Student: The target is a GRAM domain-containing protein from Nitrososphaerota: MISLKNGEKITKSFDAKSKLGNGILYITNLGIVFEAKMKGLILELPFTILRTFEAKKKNILLLSWDEPDKSQRFSLECKVEHAKAVENEIQLANQEFASKTSDF

The starting nanobody, numbered sequentially along its chain, is: EVQLVESGGGLVQPGGSLRLSCAASGFTISRWPMSWVRQAPGKGLEWIGRIFIMGLTDYNPSLKSLVTISRDNSKNTLYLQMNSLRAEDTATYYCARLDILTNEPEYWGQGTTVTVSS

How does it sit?

Tutor: Its CDR2 lies against a target strand, with Phe52 on target Ile42 and Glu44. CDR1 and CDR3 meet the target's charged loop, Glu67 to Lys70. All structures and binding effects here are computed, not measured.

Student: Is the F27L, R50L, D99T mutant predicted to bind more strongly or more weakly than the start?

Tutor: More weakly. Binder Arg50 hydrogen-bonds to the target's Gly40 backbone, which leucine's side chain cannot do. Binder Asp99 pairs with target Lys70, and Phe27 grazes target Asp69. The mutant has no reliable pose, so the cause stays open.

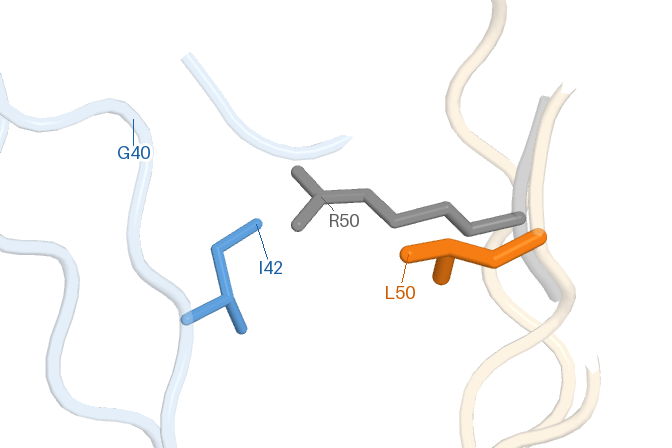
R50L near target Gly40 and Ile42, with the old side chain gray, the new orange and target residues blue. In every panel, a dashed line is a polar contact in that particular model; the discussion ignores those that don't recur across predictions.

Student: True or false: W32H, T57E and D99W together would cost some predicted binding.

Tutor: False; predicted binding rises greatly, making this the running best. Trp99 gives up the salt bridge to target Lys70, but rests against Lys70 and Phe74 and hydrogen-bonds to Glu67, which aspartate probably repels. Binder His32 hydrogen-bonds to target Asp69, and Glu57 forms a salt bridge with target Lys5. No change can be credited alone.

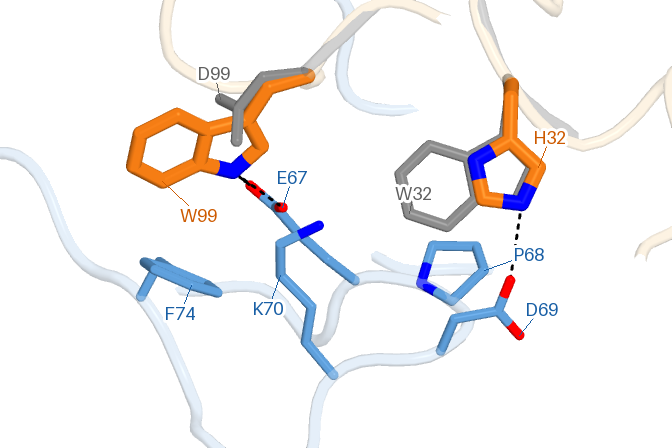
W32H and D99W with target Glu67, Asp69, Lys70 and Phe74.

Student: Sort R97Q by prediction: stronger binder, weaker binder, or no change.

Tutor: Weaker binder. Binder Arg97 pairs with target Asp69, while glutamine holds no steady contact. That salt bridge apparently outweighs any repulsion from nearby target Lys70.

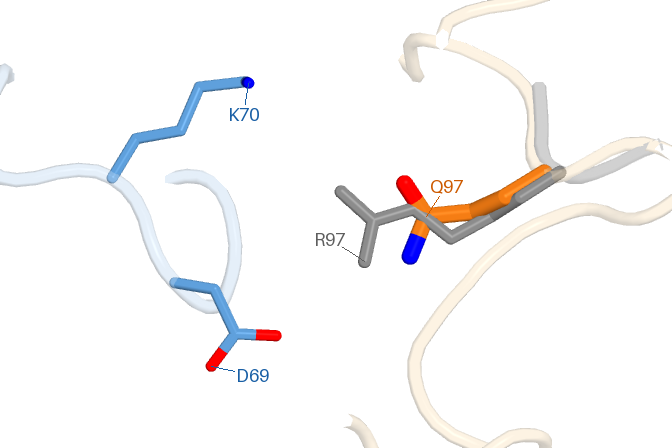
R97Q with target Asp69 and Lys70.

Student: What is the expected affinity change for R50H, G55I and I100L?

Tutor: A large decrease, with no dependable pose. Histidine may not reach the target's Gly40 backbone, isoleucine may crowd the space around binder Gly55, and leucine may fit differently against target Glu67.

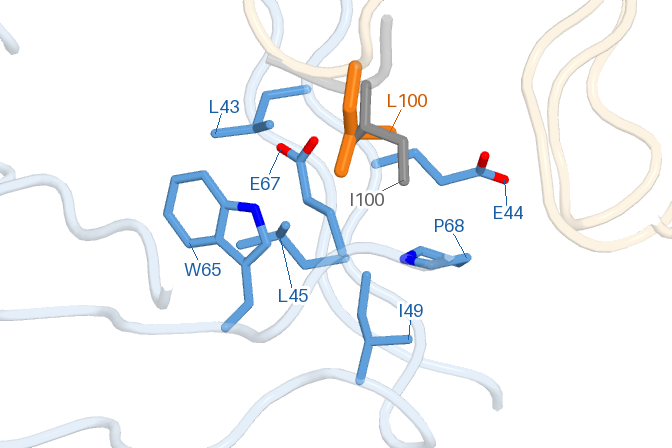
I100L, laid onto the earlier pose, with target Leu43, Trp65 and Glu67.

Student: Does E57T weaken or strengthen the modelled association?

Tutor: Neither, appreciably. The salt bridge to target Lys5 gives way to a backbone hydrogen bond with target Ser3. Binder Glu57 stays, but the earlier gain probably owes more to W32H, D99W or both.

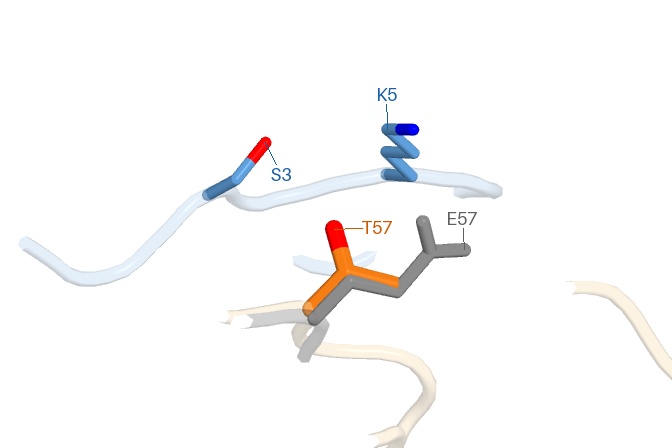
E57T with target Ser3 and Lys5.

Student: Explain what R31D does to predicted binding.

Tutor: It enhances binding in the model and joins the running best. Either residue touches target Pro68, and binder Ile53 adds packing against target Glu44. These contacts explain little; removing a positive charge may help at longer range.

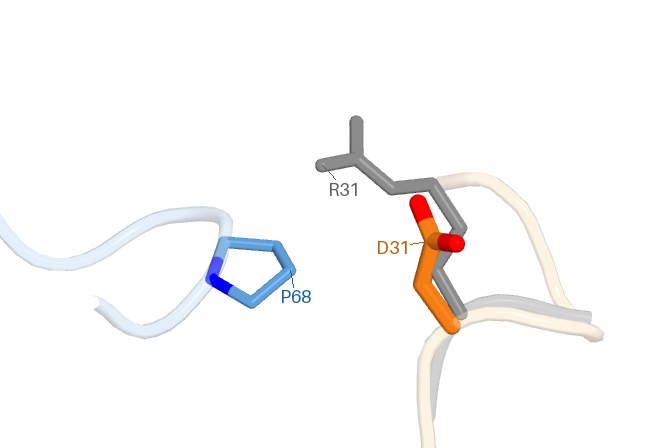
R31D with target Pro68.

Student: Is the M54L, E57T, N103F mutant predicted to be stronger or weaker than the running best?

Tutor: Much weaker, and its placement is uncertain. Binder Met54 fills a patch around target Leu30 and Pro46, while Asn103 hydrogen-bonds to the target's Ile42 backbone. Since E57T alone matters little, suspicion falls on the other two changes.

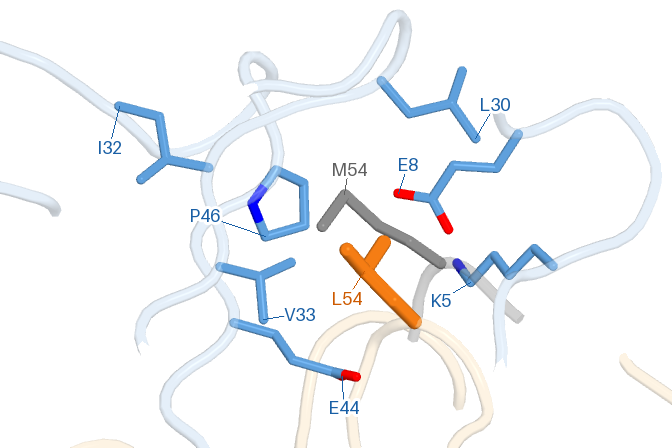
M54L with target Glu8, Leu30, Glu44 and Pro46.

Student: True or false: H32W, M54F and L56R would reduce predicted binding.

Tutor: False; it improves, and all three carry forward. Binder Phe54 reaches target Val33 as well as Leu30 and Pro46. Arg56 trades some of leucine's nonpolar contacts for salt bridges to target Glu8 and Glu44 and a hydrogen bond to the target's Ser3 backbone. Trp32 leans on target Glu67, Pro68 and Lys70, a loop that histidine by now only brushes. The combination wins although binder Trp99 loses its contacts with target Glu67 and Phe74.

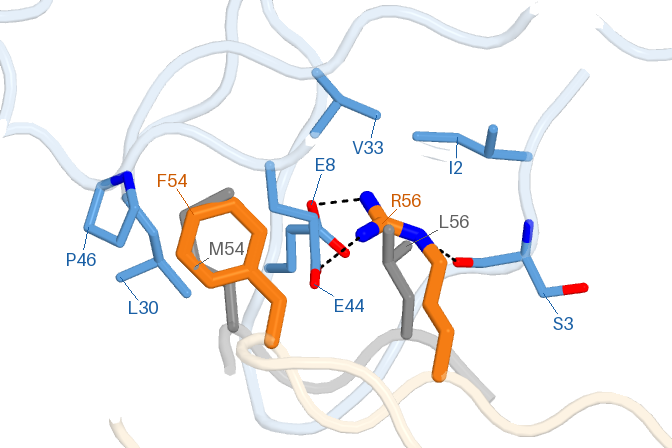
M54F and L56R with target Ser3, Glu8, Leu30, Val33 and Glu44.

Student: Where do predictions place R50H, F52D and F54M: stronger, weaker or unchanged?

Tutor: Far weaker, with no trustworthy pose. Two binder rings disappear, along with the arginine that bonds to target Gly40. Aspartate would also put negative charge beside target Glu44, a plausible extra penalty.

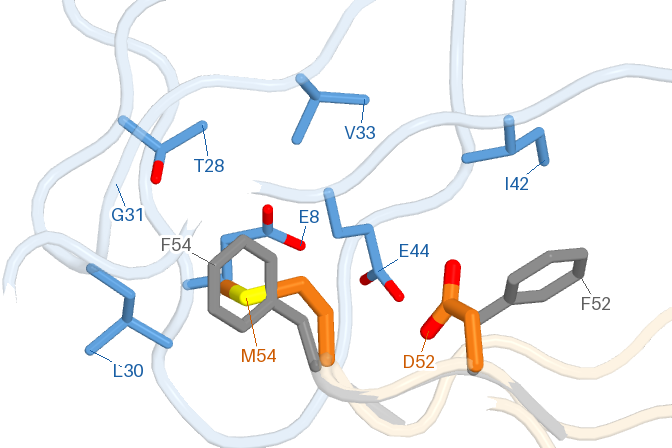
F54M and F52D, laid onto the earlier pose, with target Leu30, Val33, Ile42 and Glu44.

Student: What affinity change is expected from I53R, L101A and T102V?

Tutor: A steep decrease. Binder Ile53 rests on target Glu44 and Pro46, Leu101 meets target Leu20 and Trp65, and Thr102 skims target Leu41. Adding charge at 53 and trimming 101 probably spoils that packing, but no reliable pose shows it.

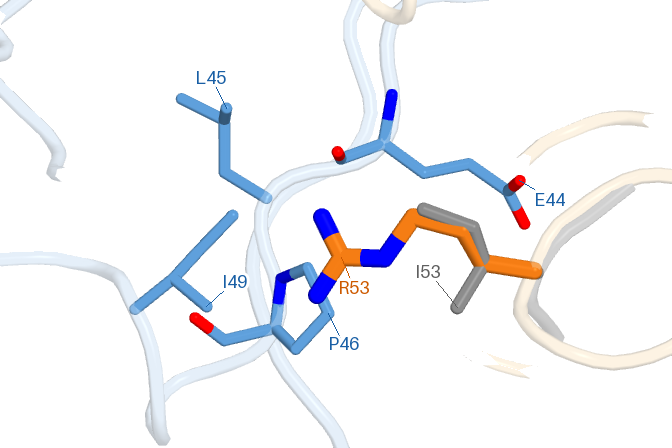
I53R, laid onto the earlier pose, with target Glu44, Pro46 and Ile49.

Student: Do F52N, G55Y and E106Q weaken or strengthen the computed association?

Tutor: They weaken it greatly, leaving the pose unresolved. The binder loses its ring over target Ile42 and the charge pairing Glu106 with target Lys70, while tyrosine adds bulk near target Lys5. Any could contribute.

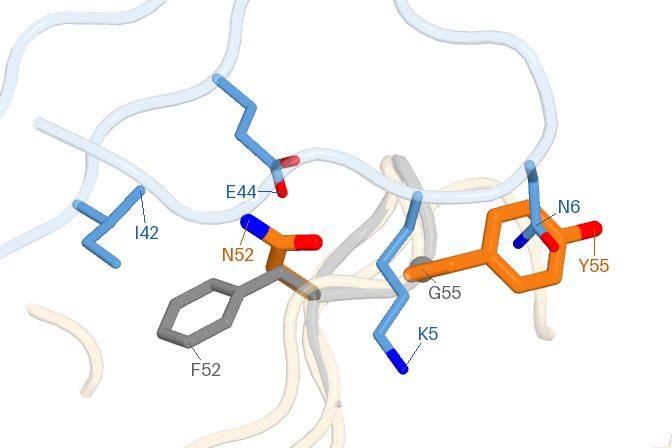
F52N and G55Y, laid onto the earlier pose, with target Lys5, Ile42 and Glu44.

Student: Explain how W32F, F54L and I100P affect binding.

Tutor: They severely impair predicted binding. Binder Leu54 loses target Glu8 and Val33, and Phe32 exchanges target Glu67 and Lys70 for Asp69, suggesting that smaller side chains cover too little. Pro100 still touches target Glu67, though proline could strain CDR3.

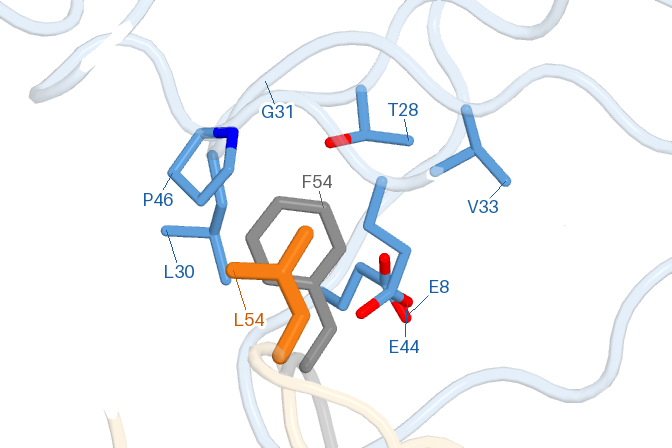
F54L with target Glu8, Leu30, Val33 and Pro46.

Student: Should we expect the R56S, W99S, I100A mutant to be a stronger or weaker binder?

Tutor: Weaker. Binder Ser56 touches target Ser3 but lacks arginine's salt bridges. Ser99 loses target Lys70, and Ala100 hardly reaches target Glu67. All three side chains shrink, so the cost may be shared.

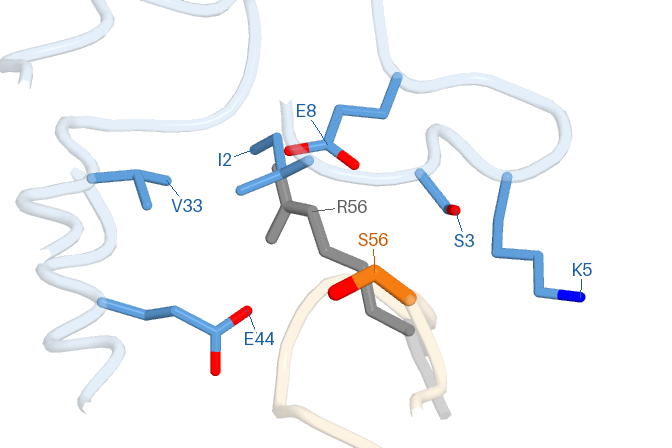
R56S with target Ser3, Glu8 and Glu44.

Student: True or false: W32N, F54Q and R56Y would cost binding.

Tutor: True, much predicted binding is lost, and no convincing pose emerges. Polar amides replace the rings against target Pro68 and Leu30, and tyrosine cannot form salt bridges with target Glu8 and Glu44. Packing and charge pairing probably both suffer.

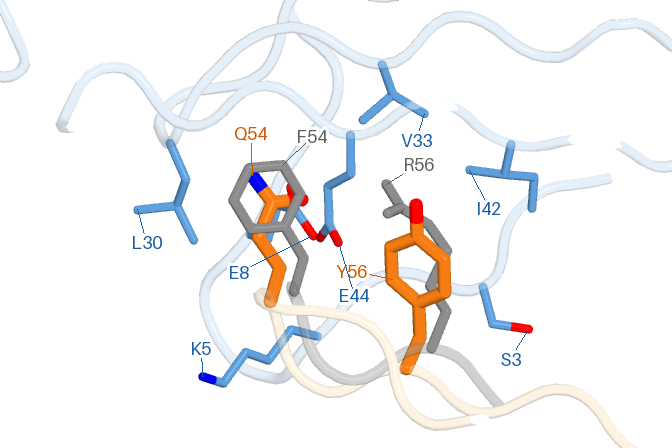
F54Q and R56Y with target Glu8, Leu30, Val33 and Glu44.

Student: Which predicted bin takes F52I: stronger, weaker or no change?

Tutor: Weaker, by a wide margin. Isoleucine still touches target Ile42 and Glu44, but binder Ile53 loses its packing on Glu44, and binder Asn103 its bond to the Ile42 backbone. The flat ring seems to support neighbouring contacts in a way this branched chain cannot.

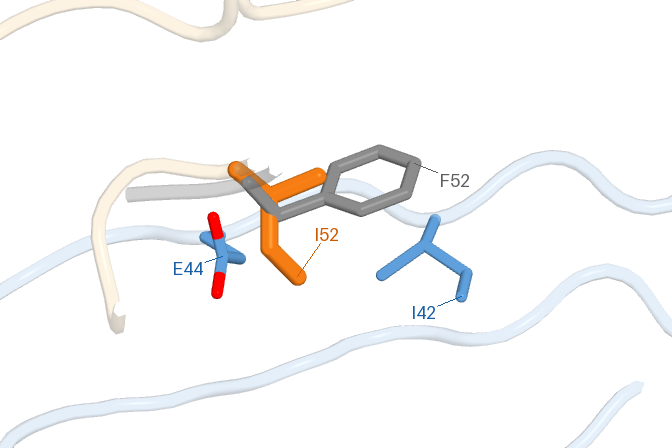
F52I with target Ile42 and Glu44.

Student: What is the expected affinity change for W32F, F52L and F54L?

Tutor: A large decrease. Binder Phe32 keeps only target Pro68, and Leu54 again misses target Glu8 and Val33. Leu52 retains phenylalanine's partners, though F52I suggests that this does not guarantee an equal fit.

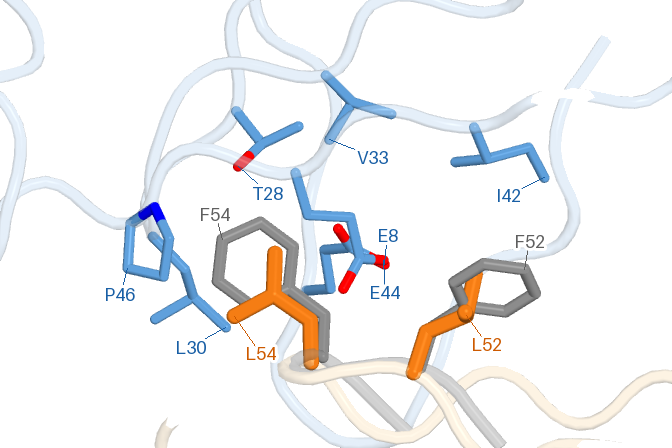
F54L and F52L with target Leu30, Val33, Ile42 and Glu44.

Student: Which design is best overall?

Tutor: The one carrying R31D, M54F, L56R, T57E and D99W, predicted to bind far better than the start: EVQLVESGGGLVQPGGSLRLSCAASGFTISDWPMSWVRQAPGKGLEWIGRIFIFGREDYNPSLKSLVTISRDNSKNTLYLQMNSLRAEDTATYYCARLWILTNEPEYWGQGTTVTVSS

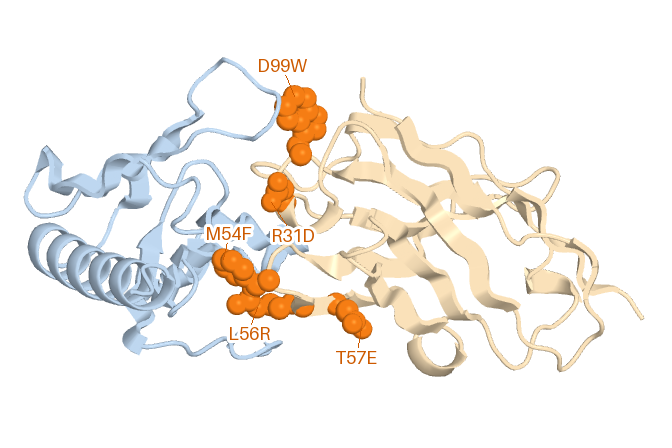
The final complex, with the target pale blue, the binder pale orange and side chains differing from the start as orange spheres.

Student: What does this target want from a binder?

Tutor: The predictions favor an aromatic CDR2, with Phe52 over target Ile42 and Glu44, Phe54 against target Leu30, Val33 and Pro46, and a positive Arg56 pairing with target Glu8 and Glu44. At the target's charged loop, they favor binder Asp31, large rings at 32 and 99, and salt bridges from Arg97 and Glu106. The best design also keeps nonpolar Ile53, Ile100 and Leu101, and hydrogen bonds from Arg50 and Asn103 to the target backbone.

Single changes support Phe52, Arg97 and Asp31, and show that binder position 57 accepts glutamate or threonine; the rest is inferred from combinations. The predictions argue against swapping the CDR2 rings for aliphatic or polar side chains, neutralizing Arg97 and, less certainly, adding bulk at binder Gly55.